Editing a minibinder against A7UA95

A tryptophan stands out among the helices of the target, the protein with UniProt accession A7UA95, in a site that mixes hydrophobic side chains with polar and acidic ones.

Target sequence: ASLSLLSISDLVPDLQFIFFWMSNAIEILYFIQQKSPAYMQTIELMDDKAGSKESLLSATISANEEAMTILEEVIMYTFQQCVYYITKTLYVVLPGLLDCNPFGTEPSSEQCRRAAGVCVCAVCVMPEAVRRVVSVFQTTSDLLQQYQVHSEIQSQMFAYLFFFTNVSLFNQLIDKGPARGWFQRSRVLQIQASVKILLDWAKGAGHNHLAQKFFAKFCSTVTILASPPQQLSQMSWKALCAEHPSLKPVQLHRILTQYQLMAELGPLPIWQPSSEDEAYIYRTVDLLESFENH

Starting minibinder, 86 residues: SDEAERMAEDARRMIEEAQRLAEQGNHEEAIRLLTEAAEIAARSGDPYLIAKVALEAIIIALQTGDEDVIRRAEEALRRARELMRS

In silico complex, binder last:
Amino acid sequence: ASLSLLSISDLVPDLQFIFFWMSNAIEILYFIQQKSPAYMQTIELMDDKAGSKESLLSATISANEEAMTILEEVIMYTFQQCVYYITKTLYVVLPGLLDCNPFGTEPSSEQCRRAAGVCVCAVCVMPEAVRRVVSVFQTTSDLLQQYQVHSEIQSQMFAYLFFFTNVSLFNQLIDKGPARGWFQRSRVLQIQASVKILLDWAKGAGHNHLAQKFFAKFCSTVTILASPPQQLSQMSWKALCAEHPSLKPVQLHRILTQYQLMAELGPLPIWQPSSEDEAYIYRTVDLLESFENH
Amino acid sequence: SDEAERMAEDARRMIEEAQRLAEQGNHEEAIRLLTEAAEIAARSGDPYLIAKVALEAIIIALQTGDEDVIRRAEEALRRARELMRS
């Protein structure tokens, strides 16, 4: 049924169809924008024998505005369809990042070392779960380049994909983490290493700034959870809020609570929320993030 | 020229008729008419008219589930783009 989701490679024909029409709509929009001023000047230079010149110019302006509006709607529609298909796949593969072990001793790591004398191949240590996530991002990048989609649209698409990744991973960690043991320090360090592989991909692909901005909440969460107790216990609530502005007070409070349980720490006075934040935390029921970008 | 203006009016009428055909569900005939309109629009020198043909082909392709209609819309779009570049 609808949850028997495909790998990204199974969706490539559908994505190629949508990217083809989206890229053509974008090209037509730019063609109109580039050519309309010159054509309007041509009309203004015409001999106005019958007094029809002003009517023609008005009709041309109106027709241009109508066409551009429809093209913008087509571009938005096709963009949303692409995002729908890609995130449907991404939703299925992202949970694997929370369960995989990027530190595992794989034969390929040993084989790379022996074959080259000194192994510098990062691919040899990439778990299958991480590879599936990176494949979604890489395939998306390849398709956008294949159809020469405008860089502004590419940036918007990756911004949304990082936002989606952020929300999906954060919500699953918060919701399922206690039962799945994901707050244990060894597990958090493994998650941090897996996330680093994705962030390295983003940097190499030229999207580091988008990842930093839109993947911030999950990355901050992992940074806090990976911190040594001696360092974290010395940071006040106010300092933690300032260092991690992507986290809402209720979210930071829950993360610190899980950290205390994992590290077998009792309540720390230094982590007591400010009076302002405490009132917010008490009234707030929304711990999870929304996939809707308000 | 006066002939270019006549061609522009002819192309507009053909595009409007194609729109009516598409609204009636007659997508194959709409695409055929758009293909003819593109050639006339190119000779008119009006860049909007060629772009309008391409836009209507895109709309039909996105609305239909018929693979044959989609293929014909792709052909019409490809031709319109060629004319836009000349």
């Amino acid at each position: 049924a609808s949850l028997s989701l495909l790998s990204i490679s199974d969706l490539v024909p559908d994505l190629q169809f949508i990217f083809f029409w989206m890229s053509n709509a974008i090209e037509i929009l730019y063609f109109i924008q580039q050519k309309s001023p010159a054509y309007m000047q041509t009309i203004e230079l015409m001999d106005d024998k019958a007094g029809s010149k002003e009517s023609l110019l008005s009709a041309t302006i109106s027709a241009n505005e109508e066409a551009m509006t429809i093209l913008e709607e087509v571009i938005m529609y096709t963009f949303q369809q692409c995002v729908y298909y890609i995130t449907k796949t991404l939703y299925v593969v992202l949970p694997g990042l929370l369960d995989c072990n990027p530190f595992g001793t794989e034969p390929s790591s040993e084989q790379c070392r022996r074959a080259a004398g000194v192994c510098v191949c990062a691919v040899c240590v990439m778990p299958e779960a991480v590879r599936r996530v990176v494949s979604v991002f890489q395939t998306t990048s390849d398709l956008l380049q294949q159809y020469q989609v405008h860089s502004e649209i590419q940036s918007q698409m990756f911004a949304y994909l990082f936002f989606f990744t952020n929300v999906s991973l954060f919500n699953q960690l918060i919701d399922k983490g206690p039962a799945r043991g994901w707050f244990q320090r060894s597990r958090v360090l493994q998650i941090q290493a897996s996330v680093k592989i994705l962030l390295d991909w983003a940097k190499g692909a030229g999207h580091n700034h988008l990842a930093q901005k839109f993947f911030a909440k999950f990355c901050s969460t992992v940074t806090i959870l990976a911190s040594p107790p001696q360092q974290l216990s010395q940071m006040s609530w106010k300092a933690l809020c300032a260092e991690h502005p992507s986290l809402k007070p209720v979210q930071l409070h829950r993360i610190l609570t899980q950290y205390q349980l994992m590290a077998e720490l009792g309540p720390l006075p230094i982590w007591q929320p400010s009076s302002e934040d405490e009132a917010y935390i008490y009234r707030t029921v929304d711990l999870l993030e929304s996939f809707e970008n308000h | 020229s006066d002939e270019a203006e006549r061609m522009a009016e002819d192309a507009r009428r053909m595009i409007e008729e194609a729109q009516r055909l598409a609204e009636q569900g007659n997508h194959e005939e709409a695409i055929r008419l758009l293909t003819e309109a593109a050639e006339i629009a190119a000779r008119s020198g009006d860049p909007y008219l060629i772009a309008k043909v391409a836009l209507e082909a895109i709309i039909i392709a996105l609305q239909t589930g018929d693979e044959d209609v989609i293929r014909r819309a792709e052909e019409a779009l490809r031709r319109a783009r060629e004319l836009m570049r000349s």

Every structure and every effect on binding described here comes from calculation, with nothing measured. Each step edits the incumbent, the best design so far, and is compared with it. Edited residues always belong to the binder.

1. What follows from changing alanine 38 to valine in helix 2, isoleucine 60 to leucine in helix 3 and arginine 81 to lysine in helix 4? A large predicted gain follows, and all three edits are kept. The starting design cannot be placed reliably on the target, whereas Lys81 now hydrogen bonds to target Asn24 and lies against target Glu27, forming a salt bridge. Val38 and Leu60 make no consistent target contact. Lysine's charged amine suits this polar patch, but the other edits may help by adjusting the fold, so the credit goes to the group.

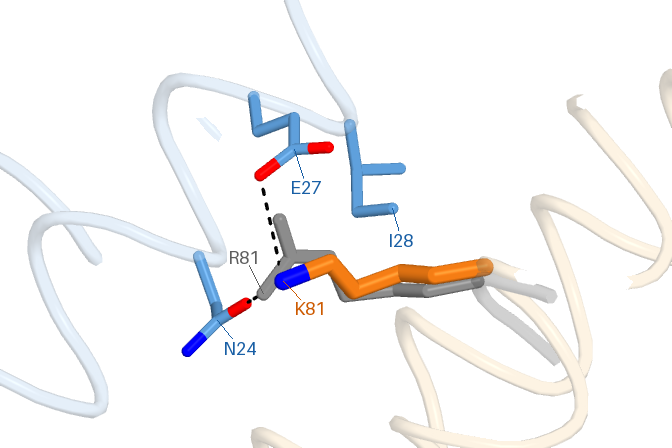
Arginine 81 to lysine, with the old side chain gray, the new one orange, and target Asn24, Glu27 and Ile28 blue. Each close-up shows one of several predicted models, with close polar atoms joined by dashes; the description keeps to bonds found in a majority of the models.

2. Does it matter if glutamate 9 to leucine in helix 1 is paired with threonine 35 to leucine in helix 2? The prediction hardly moves, and the incumbent stays. Both edits replace polar side chains with hydrophobic ones, but neither position engages the target before or after. Elsewhere, binder Tyr48 gains hydrogen bonds to target Ser36 and Asn64, while binder Arg85 loses its salt bridge to target Glu27, shifts that may offset each other.

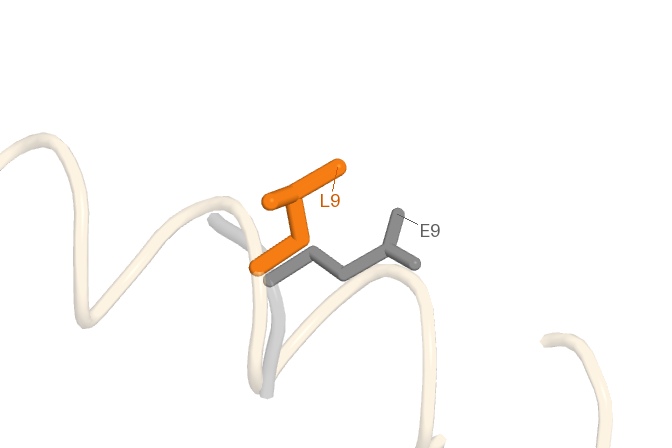
Glutamate 9 to leucine, with no target residue near enough to draw.

3. How does the design fare with alanine 51 to valine and glutamate 56 to tyrosine in helix 3, plus arginine 85 to tyrosine in helix 4? It comes out about level, and the edits are dropped. Val51 rests against target Phe31 and Ile32, as alanine does, and Tyr56 only grazes target Glu66 and Ile70. Tyr85 exchanges the salt bridge to target Glu27 for a hydrogen bond and adds ring contact with Phe31, plausibly an even trade.

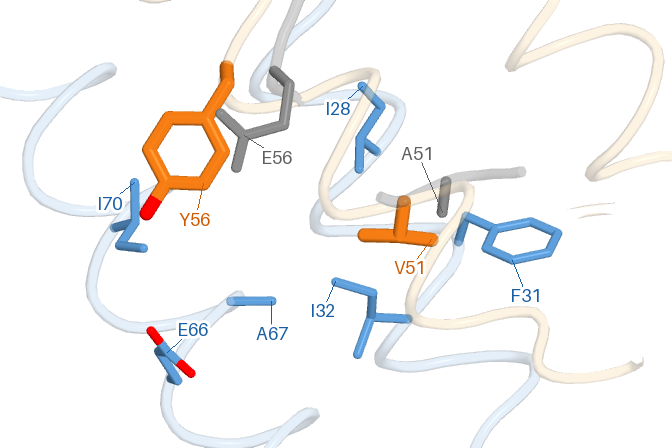
Alanine 51 to valine and glutamate 56 to tyrosine, with target Phe31, Ile32, Glu66 and Ile70.

4. What does lysine 81 to asparagine do on its own? It is strongly disfavored by the calculation, so lysine stays. In the incumbent, Lys81 links target Asn24 and Glu27; with asparagine, the binder has no dependable placement. Asparagine can hydrogen bond, but it is shorter and uncharged, which suggests that reach and positive charge matter here. Charge may not suffice, since the starting design has arginine, although it also differs at positions 38 and 60.

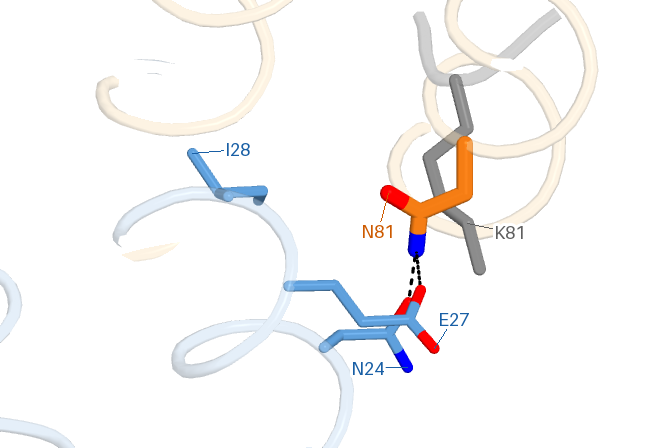
Lysine 81 to asparagine, beside target Asn24, Glu27 and Ile28.

5. What comes of reversing a charge in helix 3, glutamate 56 to arginine? Predicted binding is essentially unchanged, and the edit is set aside. Glutamate has no lasting target contact, while the longer arginine leans on target Ile70. An isoleucine offers its charge no partner, which may be why the added contact counts for little.

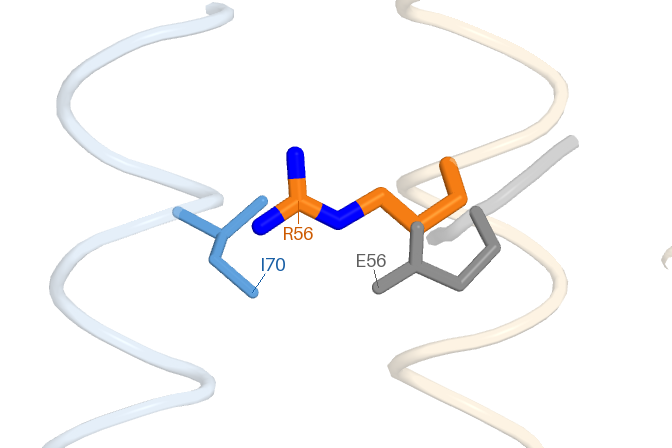
Glutamate 56 to arginine, with target Ile70.

6. What is the effect of threonine 35 to leucine together with two helix 3 edits, leucine 55 to isoleucine and isoleucine 59 to valine? This design comes out slightly ahead in the prediction and becomes the incumbent. Ile55 occupies the same hydrophobic patch as leucine, formed by target Ala67, Ile70 and Leu71. Position 59 still only brushes target Ile70 and Val74, and Leu35 stays out of the interface. Binder Tyr48 trades target Ile32 and Lys35 for Thr60 and a hydrogen bond to Ser36, while binder Leu77 picks up target Ile28. A subtle reseating could explain the gain, but no single edit can claim it.

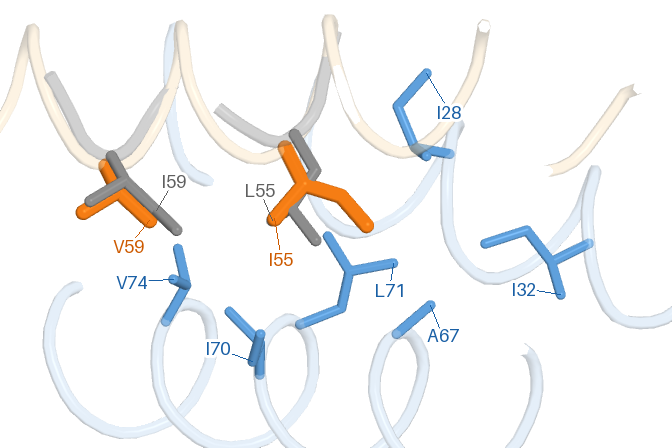
Leucine 55 to isoleucine and isoleucine 59 to valine, with target Ala67, Ile70, Leu71 and Val74.

7. What happens when valine 59 to isoleucine accompanies methionine 84 to leucine and arginine 85 to tyrosine, both near the end of helix 4? The calculation shows no real preference, so the incumbent holds. Ile59 skims the target just as valine does. Leu84 keeps methionine's contact with target Phe31 but loses target Ile28, while Tyr85 lies against Phe31 and target Glu27, hydrogen bonding to the latter. The ring's packing may simply compensate for the lost contact and salt bridge.

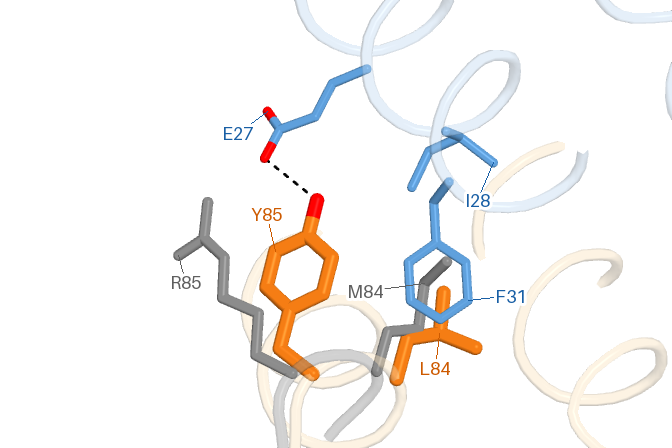
Methionine 84 to leucine and arginine 85 to tyrosine, with target Glu27, Ile28 and Phe31.

8. How do glutamate 9 to leucine, alanine 51 to valine and arginine 85 to tyrosine perform together? They bring neither a predicted gain nor a loss of note, and are not kept. The larger Val51 reaches target Phe31 as well as Ile32, Tyr85 again meets target Glu27 and Phe31, and Leu9 has no target partner. However, binder Ala54 and Leu77 both lose target Ile28, so packing seems to be redistributed more than increased.

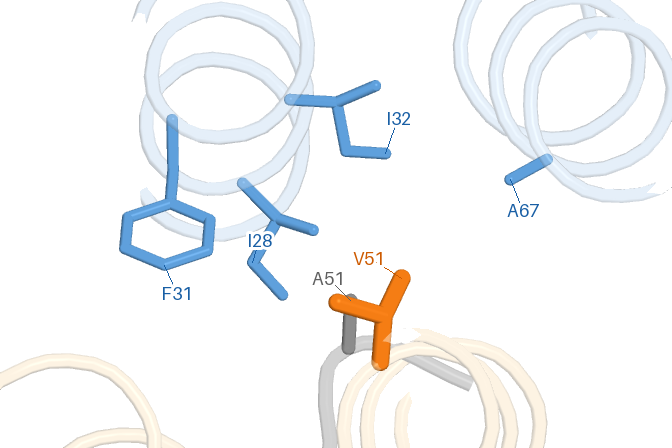
Alanine 51 to valine, among target Ile28, Phe31, Ile32 and Ala67.

9. What about alanine 51 to valine, methionine 84 to leucine and arginine 85 to tyrosine? The prediction is close to a tie, leaving the incumbent in place. Where Ala51 sits against target Ile32, Val51 only lightly meets it and target Ile28 and Ala67. Leu84 and Tyr85 both cover target Phe31, but binder positions 54, 77 and 84 give up Ile28, perhaps cancelling any benefit.

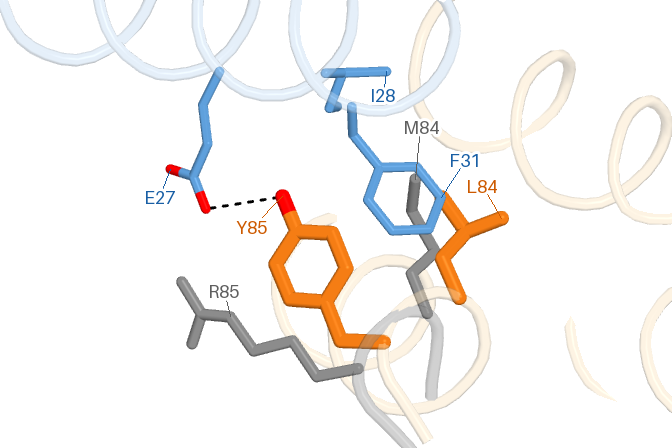
Arginine 85 to tyrosine and methionine 84 to leucine, near target Glu27, Ile28 and Phe31.

10. What do alanine 51 to valine and arginine 85 to tyrosine do with Met84 retained? Computed binding stays about the same, and the pair is not adopted. Both new side chains add contact with target Phe31, a natural partner for nonpolar groups. Against that, the salt bridge from position 85 becomes a hydrogen bond, and binder Ala54 and Leu77 again leave target Ile28.

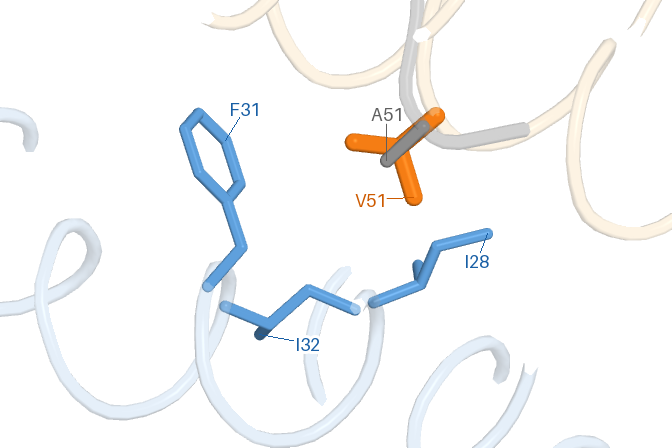
Alanine 51 to valine, with target Ile28, Phe31 and Ile32.

11. Where do valine 59 to isoleucine and methionine 84 to leucine leave the design, with Arg85 retained? It runs roughly even in the calculation, so nothing carries forward. Ile59 remains at the fringe of target Ile70 and Val74. Leu84 keeps target Phe31, loses target Ile28 and adds a backbone hydrogen bond to target Lys35. Both positions appear to tolerate these exchanges between hydrophobic side chains.

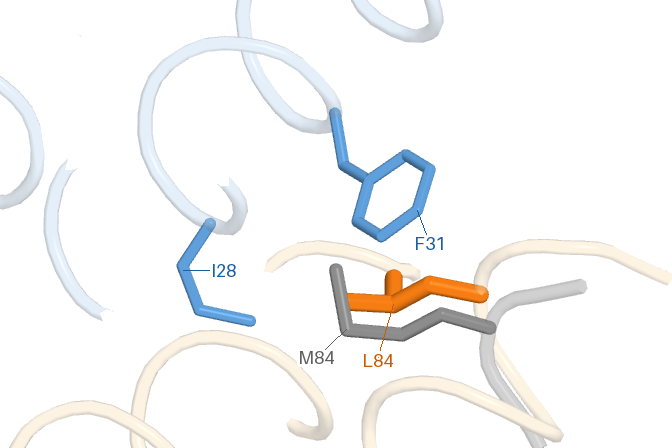
Methionine 84 to leucine, beside target Ile28 and Phe31.

12. What results from combining glutamate 9 to leucine, alanine 51 to valine, methionine 84 to leucine and arginine 85 to tyrosine? The design is predicted to bind slightly more tightly, and all four edits enter the incumbent. Val51 keeps target Ile32, Leu84 and Tyr85 share target Phe31, and Tyr85 hydrogen bonds to target Glu27 in place of the salt bridge. Binder Tyr48 gains target Ala63, while packing on target Ile28 is again lost. Steps 8 and 9 each lack just one of these edits and look much alike at the interface, so the contacts do not explain the small gain.

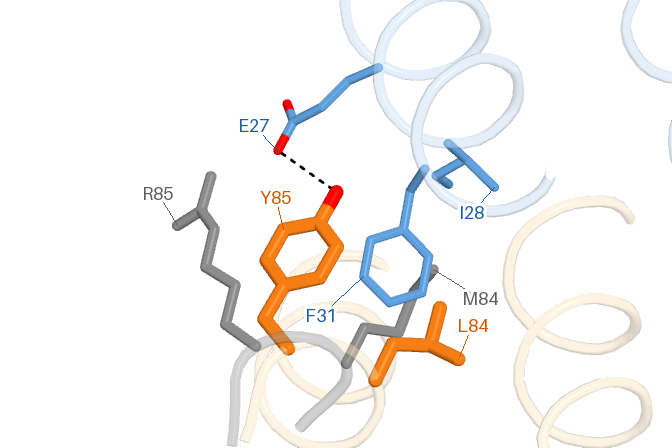
Arginine 85 to tyrosine and methionine 84 to leucine, alongside target Glu27, Ile28 and Phe31.

13. How does the design respond to alanine 73 to tryptophan in helix 4? The result is a large predicted loss, and alanine is retained. Ala73 sits directly against Trp21, the site's tryptophan on the target, and after the edit no convincing arrangement of the complex emerges. The likely reason is crowding: a methyl group leaves room for the target's ring, whereas a second indole would compete for that space.

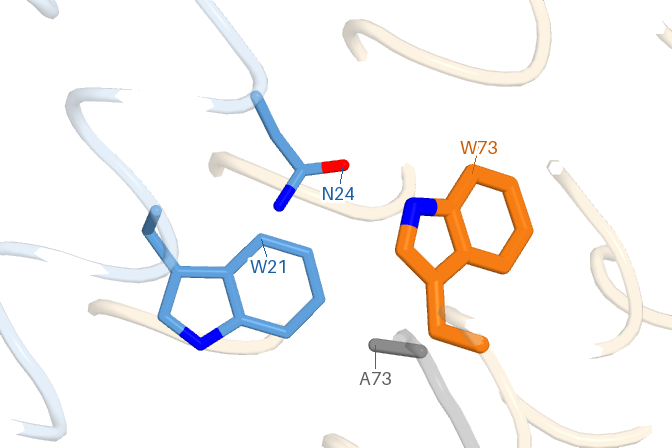
Alanine 73 to tryptophan, with the old binder overlaid on the new pose, near target Trp21 and Asn24.

14. What does leucine 62 to aspartate in helix 3 bring? It comes out far behind in the prediction and is discarded. Leu62 nestles against target Trp21 and Thr78, while Asp62 merely grazes target Phe17. Binder Ala73 and Glu74 also lose Trp21, and binder Ile55 loses target Ile70; new contacts with target Ile28 and Phe31 do not make up for this. A short, charged side chain is costly to bury and probably unsettles the hydrophobic cluster around the tryptophan.

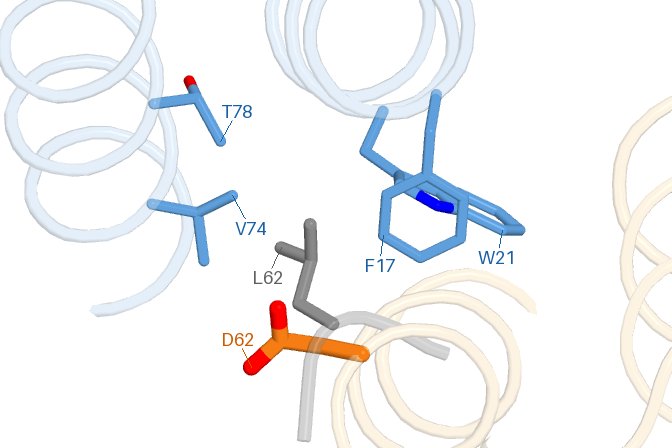
Leucine 62 to aspartate, with target Phe17, Trp21, Val74 and Thr78.

The best design overall is the incumbent from step 12, carrying the edits of steps 1, 6 and 12. It shows a large predicted gain over the start, and its interface is modelled with confidence.

Final sequence: SDEAERMALDARRMIEEAQRLAEQGNHEEAIRLLLEAVEIAARSGDPYLIVKVAIEAIVLALQTGDEDVIRRAEEALRRAKELLYS

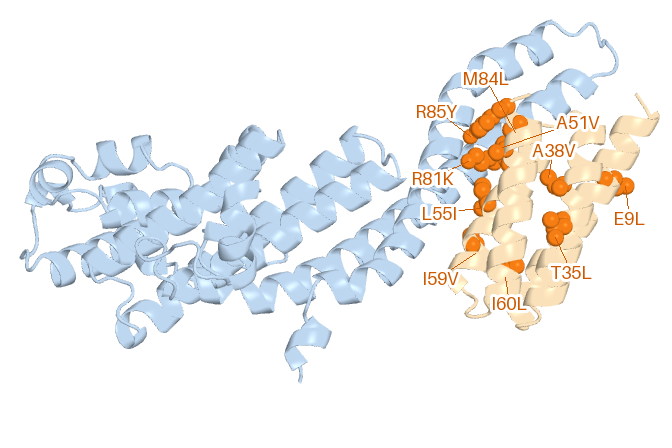
The whole final complex, with the target pale blue, the binder pale orange and side chains that differ from the start as orange spheres.

The predictions favor a binder whose helices 3 and 4 surround target Trp21 with mostly nonpolar surface, supplied by Ile58, Ala61, Leu62, Ala73, Glu74 and Leu77. They favor a hydrophobic side chain at 62, a small one at 73, and lysine at 81 to reach target Asn24 and Glu27. Further along, binder Val51, Ile55, Leu84 and Tyr85 cover the target's hydrophobic Phe31, Ile32, Ala67, Ile70 and Leu71, with some latitude in side chain. Binder Tyr48, never edited, combines ring packing with hydrogen bonds to target Ser36 and Asn64. Edits at binder positions 9, 35, 56 and 59 accompany little or no computed change. What the predictions warn against is bulk at 73, a negative charge at 62 and a short, neutral side chain at 81.